The target is a type III toxin-antitoxin system ToxN/AbiQ family toxin from Bacillota.

Target sequence: MNFIFLTKDFFNDHKDLKEIEIKNTRPYIMINVNINNIEFALPLRSGITHKHCYFTNKADNCGVDYSKSVIIDDEKYIDSKKPYIRSNEFKVLKGKDHIIKKRMEKYILDYMKAISKKHIREYNDLCRYSTLQNYHTEIGIVDAQEEAAATKEI

Starting minibinder sequence: MVRLTPKQLDFAEFLLLQAEEDPSSAWVARNLRRFLRRHARGEPVDRGAWRLVLRWVERQGWEIPE

The two are predicted to dock like this:
């Protein structure tokens, strides 16, 4: 299981990404997904108010938040310092890479389905508050939105 | 006597869980178990063994929390 800090360079280079967490002292978990072999960093957060996470401490709503995931494509974005993880949360995460990977892959698929259902409030909210809105090309969304844009009169 | 803050005690437990995953760090796990057990009892702890663990921690890339 690979826990990292993101460097300040990551946040400086990616200021335009929607919905990302901007605190450079936040631990992330590195997960490779089978969808285009993408390396995601998933933040550990507290006070999570939604269901799109792997909870590590339900009492404080702590967990791995799939909705705030970011793609890491350069080693310069990985800090040389290692994060310390609270022992009670680490106990829950230890040995769970495969489960977290599968749930992140399911979250991506759920996002892709929600794109076509934005007229429904729940699905619109899923898309609006997800960092995956930054990564449509990377996760393989070439759908009706691109076709609609292509047919639009300027 | 070595006295750890609550955060430093939790860090030591985290390190124990990390060290148990890798046979090459089994000596770290053994020293951390003994240290945590004796610290919980208020018993003297081996400062030399603790310093060796801390050197390992720093080489791995962790900073010791305050």
């Amino acid at each position: 299981m690979n826990f990292i800090f993101l460097t300040k360079d990551f946040f400086n280079d990616h200021k335009d990404l929607k919905e990302i967490e901007i605190k450079n002292t936040r631990p992330y978990i590195m997960i490779n997904v089978n969808i285009n072999n993408i390396e995601f960093a998933l933040p550990l957060r507290s006070g999570i108010t939604h269901k799109h996470c792997y909870f590590t401490n339900k009492a404080d709503n702590c967990g791995v938040d799939y909705s705030k995931s970011v793609i890491i494509d350069d080693e310069k974005y990985i800090d040389s310092k290692k994060p310390y993880i609270r022992s009670n949360e680490f106990k829950v995460l230890k040995g769970k890479d495969h489960i977290i990977k599968k749930r992140m892959e399911k979250y991506i698929l759920d996002y892709m389905k929600a794109i076509s259902k934005k007229h429904i409030r729940e699905y619109n909210d899923l898309c609006r508050y997800s960092t995956l809105q930054n990564y449509h090309t990377e996760i393989g969304i070439v759908d009706a939105q691109e076709e609609a844009a292509a047919t639009k009169e300027i | 006597m070595v006295r750890l803050t609550p955060k430093q005690l939790d860090f030591a437990e985290f390190l124990l869980l990390q060290a148990e995953e890798d046979p090459s760090s089994a000596w770290v796990a053994r020293n951390l178990r003994r240290f945590l057990r004796r610290h919980a009892r208020g018993e003297p702890v081996d400062r030399g063994a603790w310093r060796l663990v801390l050197r390992w921690v720093e080489r791995q890339g962790w900073e010791i929390p305050e």

All complexes described here are computed models, so every binding outcome is a prediction rather than a measurement.

## Variant 1: position 14

In the binder's first helix, p.Phe14Met is expected to hurt binding badly. Phe14 lies against target Tyr84, Ile85 and Phe90, whereas the methionine variant has no reliable placement on the target. Methionine is also hydrophobic, so this patch probably favors the shape and rigidity of a flat ring. The starting design remains the parent.

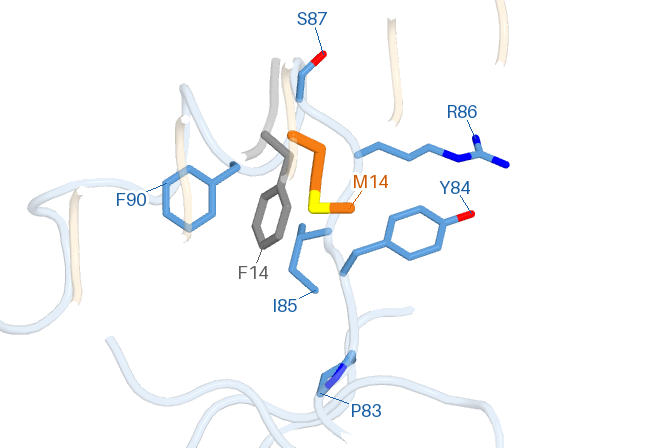
The p.Phe14Met site near target Tyr84, Ile85 and Phe90, with the old side chain gray, the new one orange and target residues blue. The close-ups each come from a single predicted structure, whose polar contacts are dashed; a bond that most other predictions lack is treated as absent in the text.

## Variant 2: position 62

The substitution p.Trp62Tyr, in the binder's C-terminal loop, is expected to make little difference. Tryptophan rests against target Lys82 and hydrogen-bonds to the backbone of Pro83. Tyrosine keeps the Lys82 contact and trades that bond for packing against Pro83, apparently an even exchange. The parent is unchanged.

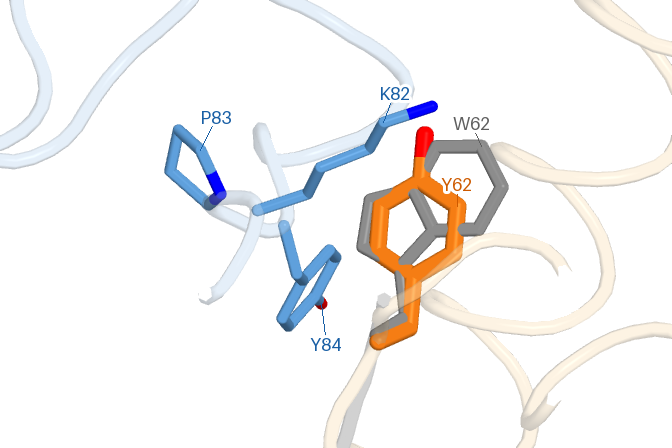
The p.Trp62Tyr site beside target Lys82, Pro83 and Tyr84.

## Variant 3: positions 10, 17 and 65

Together, p.Asp10Phe, p.Leu17Phe and p.Pro65Ala are expected to hurt greatly, and are dropped. In the parent, Asp10 hydrogen-bonds to target Tyr84 and Ser87, Leu17 meets target Phe90, Lys91 and Lys94, and Pro65 leans on target Tyr84. The variant cannot be positioned with confidence, and the damage cannot be assigned to any one substitution.

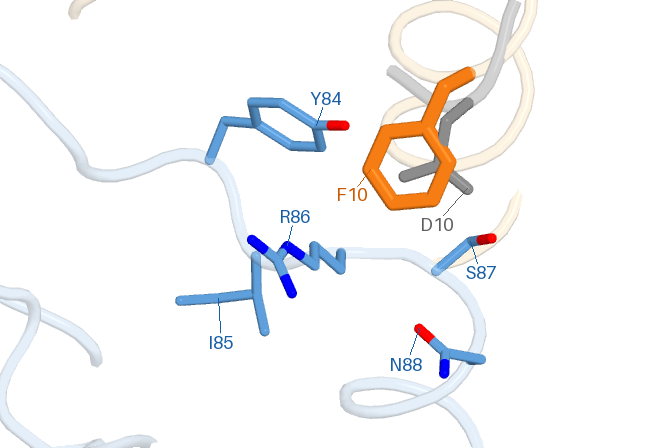
The p.Asp10Phe site near target Tyr84 and Ser87, with the variant overlaid on the parent's pose.

## Variant 4: position 18

In the first helix, p.Gln18Val is expected to help. Both side chains touch target Phe90, but valine offers the ring a compact, nonpolar surface, plausibly a better partner than a flexible polar chain. Binder Phe14 and Leu17 also pick up contact with target Ser87, suggesting a small adjustment in how the helix sits. This variant becomes the parent.

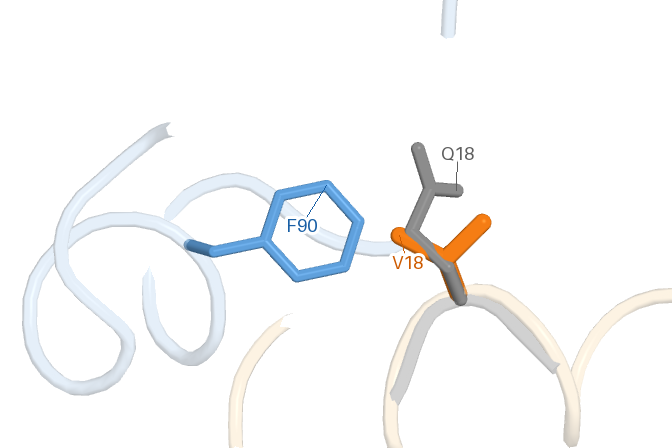
The p.Gln18Val site next to target Phe90.

## Variant 5: positions 11, 14 and 17

Combining p.Phe11Tyr, p.Phe14Tyr and p.Leu17Phe is expected to hurt severely. These binder positions normally cover a target surface running from Tyr84 to Lys91, and the variant finds no dependable binding mode. The added hydroxyls may be costly to bury, or the ring at 17 too bulky, but these possibilities are not separated here. The parent stays.

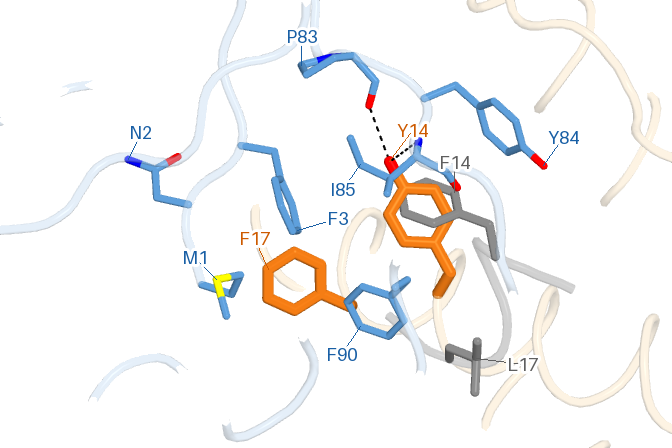
The p.Phe14Tyr and p.Leu17Phe sites, with target residues including Tyr84, Ile85 and Phe90.

## Variant 6: positions 35, 60 and 62

The set p.Phe35Ile, p.Gln60Ser and p.Trp62Tyr is expected to help, and all three pass into the new parent. Position 35, in the second helix, has no lasting target contact before or after. At the end of the third helix, Gln60 only grazes target Lys82, while Ser60 makes a backbone hydrogen bond to it. Tyr62 stays against Lys82 but gives up tryptophan's bond to target Pro83.

Nearby, binder Glu63 loses its salt bridge to target Lys81, gaining contact with Phe5 and Pro83 and a main-chain hydrogen bond with Lys82. Binder Leu17 loses touch with target Ser87. Better seating of the binder's loop may explain the gain, though no single substitution can take the credit, and p.Trp62Tyr alone is neutral in the starting design.

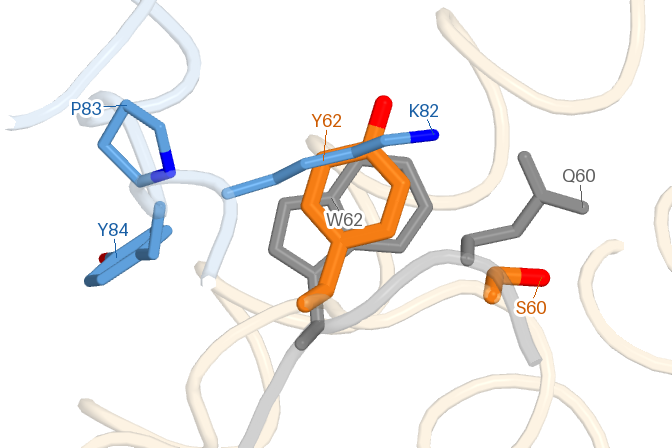
The p.Trp62Tyr and p.Gln60Ser sites alongside target Lys82, Pro83 and Tyr84.

## Variant 7: position 52

Little change is expected from p.Leu52Ala in the third helix. Neither residue holds a steady contact with the target, which probably explains why trimming the side chain is tolerated. The parent keeps leucine.

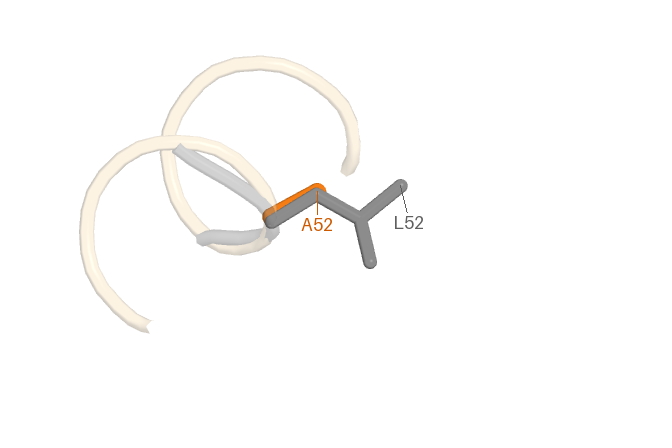
The p.Leu52Ala site, with no target residue close enough to draw.

## Variant 8: positions 11, 14 and 17

The substitutions p.Phe11Ile, p.Phe14His and p.Leu17Lys are expected to hurt a great deal, and none is kept. The parent's side chains present a nonpolar face to target Tyr84, Ile85 and Phe90, while the variant yields no trustworthy complex. Introducing a polar ring and a charge while reshaping position 11 plausibly disrupts that face, although the share of each is unknown.

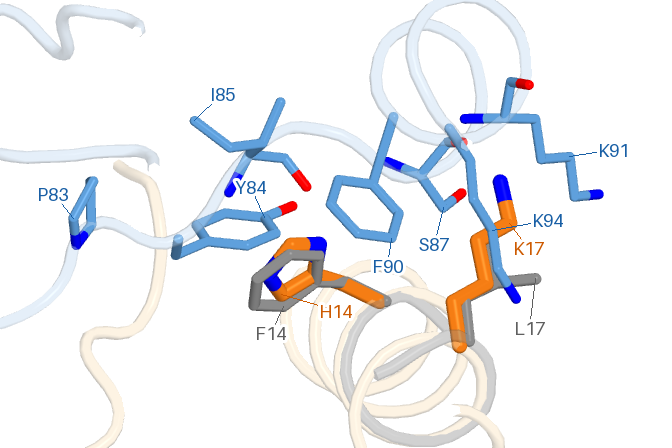
The p.Phe14His and p.Leu17Lys sites, superposed on the parent's pose, near target Tyr84, Ile85, Phe90 and Lys91.

## Variant 9: position 31

In the second helix, p.Asn31Leu is expected to leave binding much as it is. Neither asparagine nor leucine engages the target consistently, so the added hydrophobic surface seems to have no partner there. It is not carried forward.

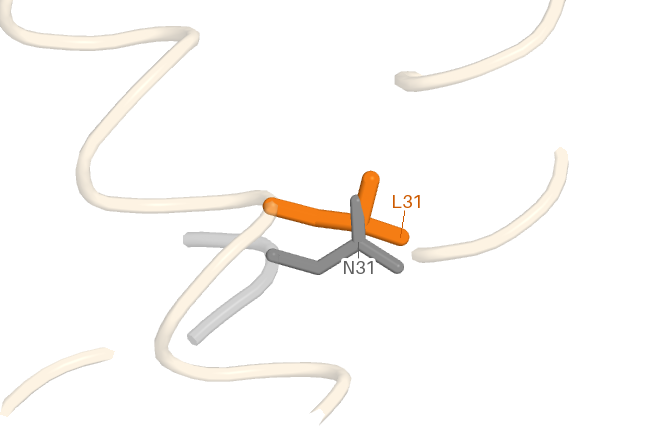
The p.Asn31Leu site, with no target residue within drawing range.

## Variant 10: position 2

Near the binder's N-terminus, p.Val2Ile is expected neither to help nor to hurt. This conservative change enlarges a loop residue that lacks a stable target contact in either form. Valine stays.

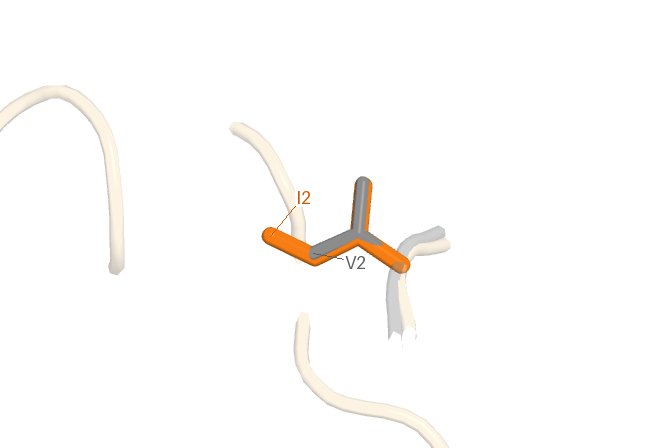
The p.Val2Ile site, too far from the target for any of its residues to appear.

## Variant 11: position 10

On its own, p.Asp10Tyr is expected to hurt sharply, so the parent stands. Asp10 hydrogen-bonds to target Tyr84 and Ser87, including the serine's backbone, but with tyrosine the binder's placement becomes uncertain. A short carboxylate can accept hydrogen bonds from closely spaced donors, an arrangement that a large aromatic residue probably cannot reproduce. That also fits variant 3, which puts phenylalanine here.

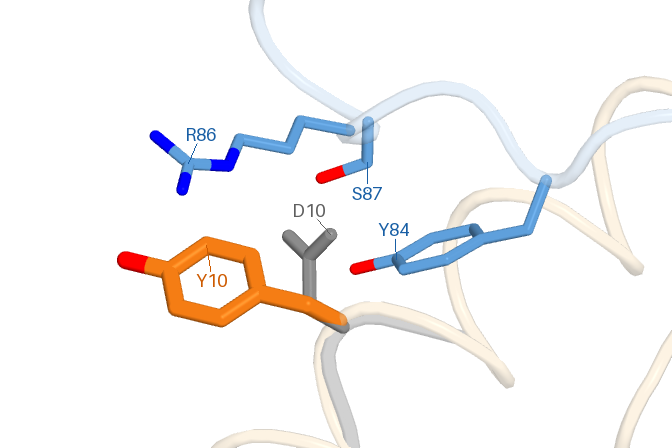
The p.Asp10Tyr site near target Tyr84, Arg86 and Ser87, with the variant laid over the parent's pose.

## Variant 12: positions 10, 21 and 63

Making p.Asp10Pro, p.Glu21Asn and p.Glu63Leu together is expected to hurt heavily. The change removes the hydrogen-bonding carboxylate of Asp10, the charge that pairs Glu21 with target Lys94, and the Glu63 side chain that lies among target Phe5, Lys81, Pro83 and Tyr84. Proline may also distort the first helix. No convincing bound arrangement emerges to distinguish these causes, and the parent is retained.

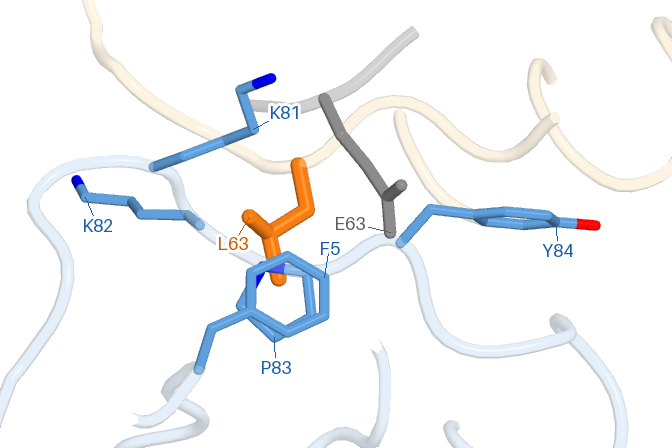
The p.Glu63Leu site, placed on the parent's pose, beside target Phe5 and Lys81 through Tyr84.

## Variant 13: position 65

Near the binder's C-terminus, p.Pro65Ala is expected to hurt badly. Proline sits against target Tyr84, which alanine hardly reaches, and binder Glu63 also loses its packing with target Pro83 and Tyr84. The proline ring therefore seems both to supply contact surface and to hold the neighboring loop in shape. Pro65 is kept.

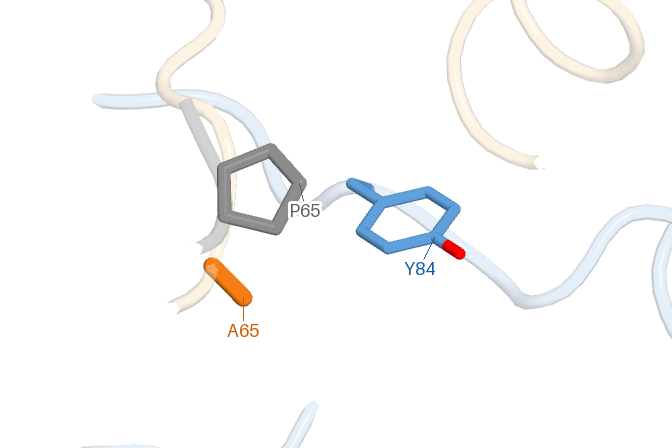
The p.Pro65Ala site facing target Tyr84.

## Variant 14: position 11

With p.Phe11Trp, expected binding is about the same. The larger ring still lies against target Tyr84, suggesting that either aromatic fits. Binder Phe14 loses contact with target Ser87, and binder Leu17 its backbone hydrogen bond to target Lys94, without an evident net cost. The parent keeps phenylalanine.

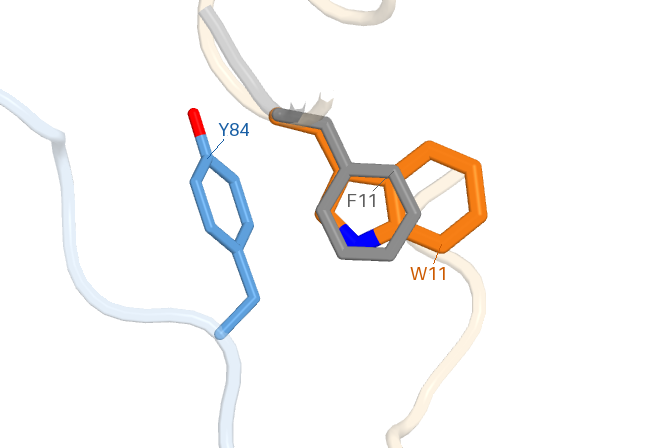
The p.Phe11Trp site beside target Tyr84.

## Variant 15: positions 60, 61 and 63

The combination of p.Ser60Ala, p.Gly61Asp and p.Glu63Lys is expected to hurt, and is set aside. The backbone hydrogen bonds to target Lys82 survive, Asp61 adds a salt bridge to target Lys81, and binder Asp10 gains packing against target Tyr84. However, Lys63 keeps its packing only with target Phe5, losing glutamate's contacts with Lys81, Pro83 and Tyr84. Those losses, with a positive charge now near target lysines, may outweigh the new salt bridge, but no substitution is isolated here.

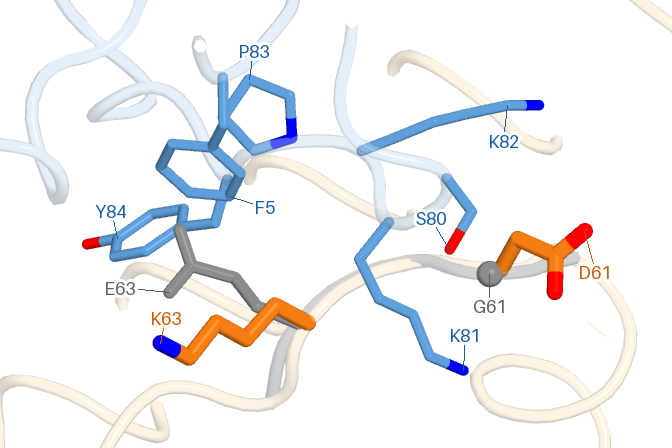
The p.Glu63Lys and p.Gly61Asp sites near target Phe5, Lys81, Lys82 and Tyr84.

## Variant 16: position 17

In the first helix, p.Leu17Trp is expected to hurt greatly. Tryptophan still touches target Phe90 and Lys91, but the backbone hydrogen bond to Lys94 disappears. That loss is a poor explanation by itself, since variant 14 tolerates it. The bulky indole may disturb the seating of the helix, though the contacts do not establish this. Leucine stays.

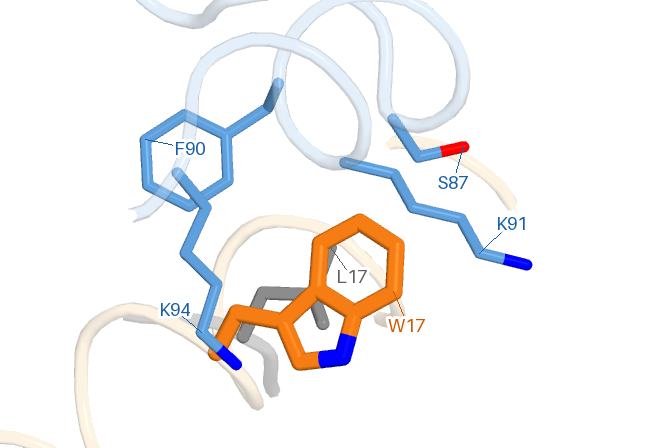
The p.Leu17Trp site among target Ser87, Phe90, Lys91 and Lys94.

## Variant 17: positions 11, 61 and 63

Taken together, p.Phe11Trp, p.Gly61Ala and p.Glu63Trp are expected to hurt severely, leaving the parent in place. Trp11 still meets target Tyr84, and binder positions 61 and 63 keep their main-chain bonds with target Lys82. Trp63 touches target Phe5 and Tyr84 but loses Lys81, Pro83 and the bond to the Tyr84 backbone. Binder Pro65 also comes away from Tyr84, and binder Leu17 loses its bond to target Lys94. Since p.Phe11Trp alone is neutral, the loop substitutions are the likelier cause.

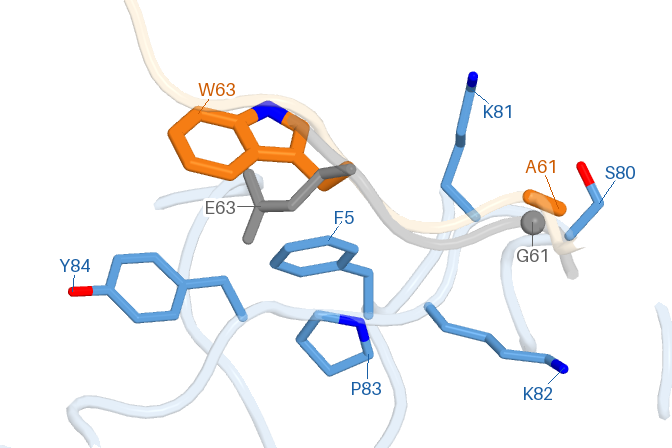
The p.Glu63Trp and p.Gly61Ala sites with target Phe5 and Ser80 through Tyr84.

## Variant 18: position 17

No appreciable change is expected from p.Leu17Gln. Glutamine maintains contact with target Phe90 and Lys91 and, while the bond to Lys94 goes, forms another to the Ser87 backbone. Set beside the tryptophan result, this suggests that the position tolerates neutral polarity better than bulk. The substitution is not adopted.

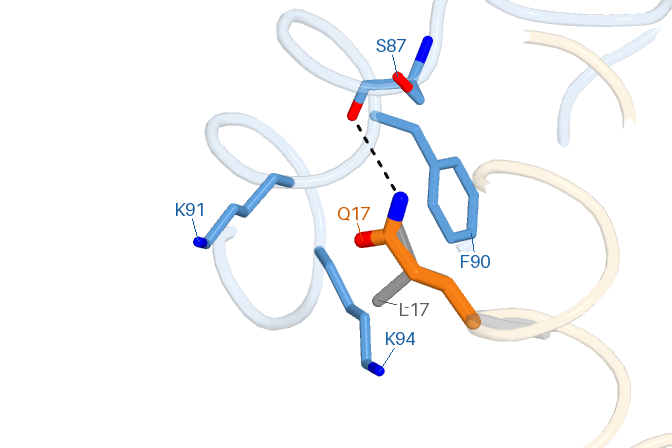
The p.Leu17Gln site among target Ser87, Phe90, Lys91 and Lys94.

## What the predictions favor

The best design is variant 6, which differs from the start by p.Gln18Val, p.Phe35Ile, p.Gln60Ser and p.Trp62Tyr. It is predicted to bind far better than the starting design, and its interface is modeled with confidence.

Final sequence: MVRLTPKQLDFAEFLLLVAEEDPSSAWVARNLRRILRRHARGEPVDRGAWRLVLRWVERSGYEIPE

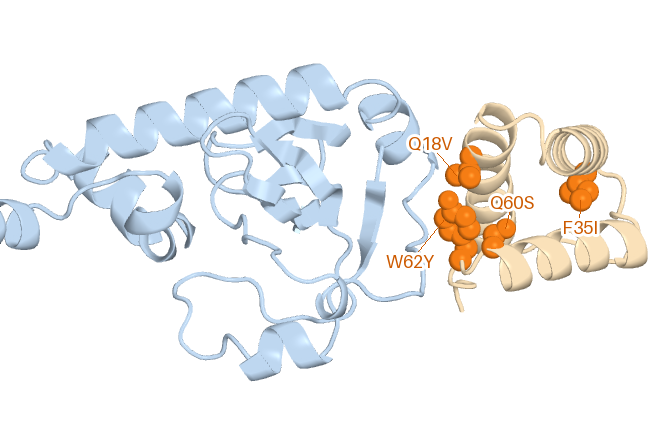
The whole final complex, with the target pale blue, the binder pale orange and side chains that differ from the start as orange spheres.

The predictions favor a binder whose first helix covers target Tyr84, Ile85 and Phe90 with well-fitted, mostly nonpolar side chains. That means phenylalanine or tryptophan at 11, phenylalanine at 14, a medium-sized leucine or glutamine at 17, and a compact valine at 18. Polar residues border this face. Binder Asp10 hydrogen-bonds to target Tyr84 and Ser87, binder Glu13 also bonds to Ser87, and binder Glu20 and Glu21 pair with target Lys94, though none of these glutamates is tested alone.

They also favor a C-terminal segment that follows the target loop from Lys81 to Tyr84. Binder Ser60, Gly61 and Glu63 supply backbone hydrogen bonds to target Lys82, and an aromatic residue at 62 rests against it. The binder's Glu63 side chain lies along that loop and target Phe5, while its Pro65 holds against target Tyr84.

The single changes to avoid are tyrosine at 10, methionine at 14, tryptophan at 17 and alanine at 65. Combinations that rework positions 11, 14 and 17, or replace Gly61 and Glu63, are also expected to hurt, in one case despite an added salt bridge. The substitutions tried away from the interface, at 2, 31 and 52, offer no predicted gain.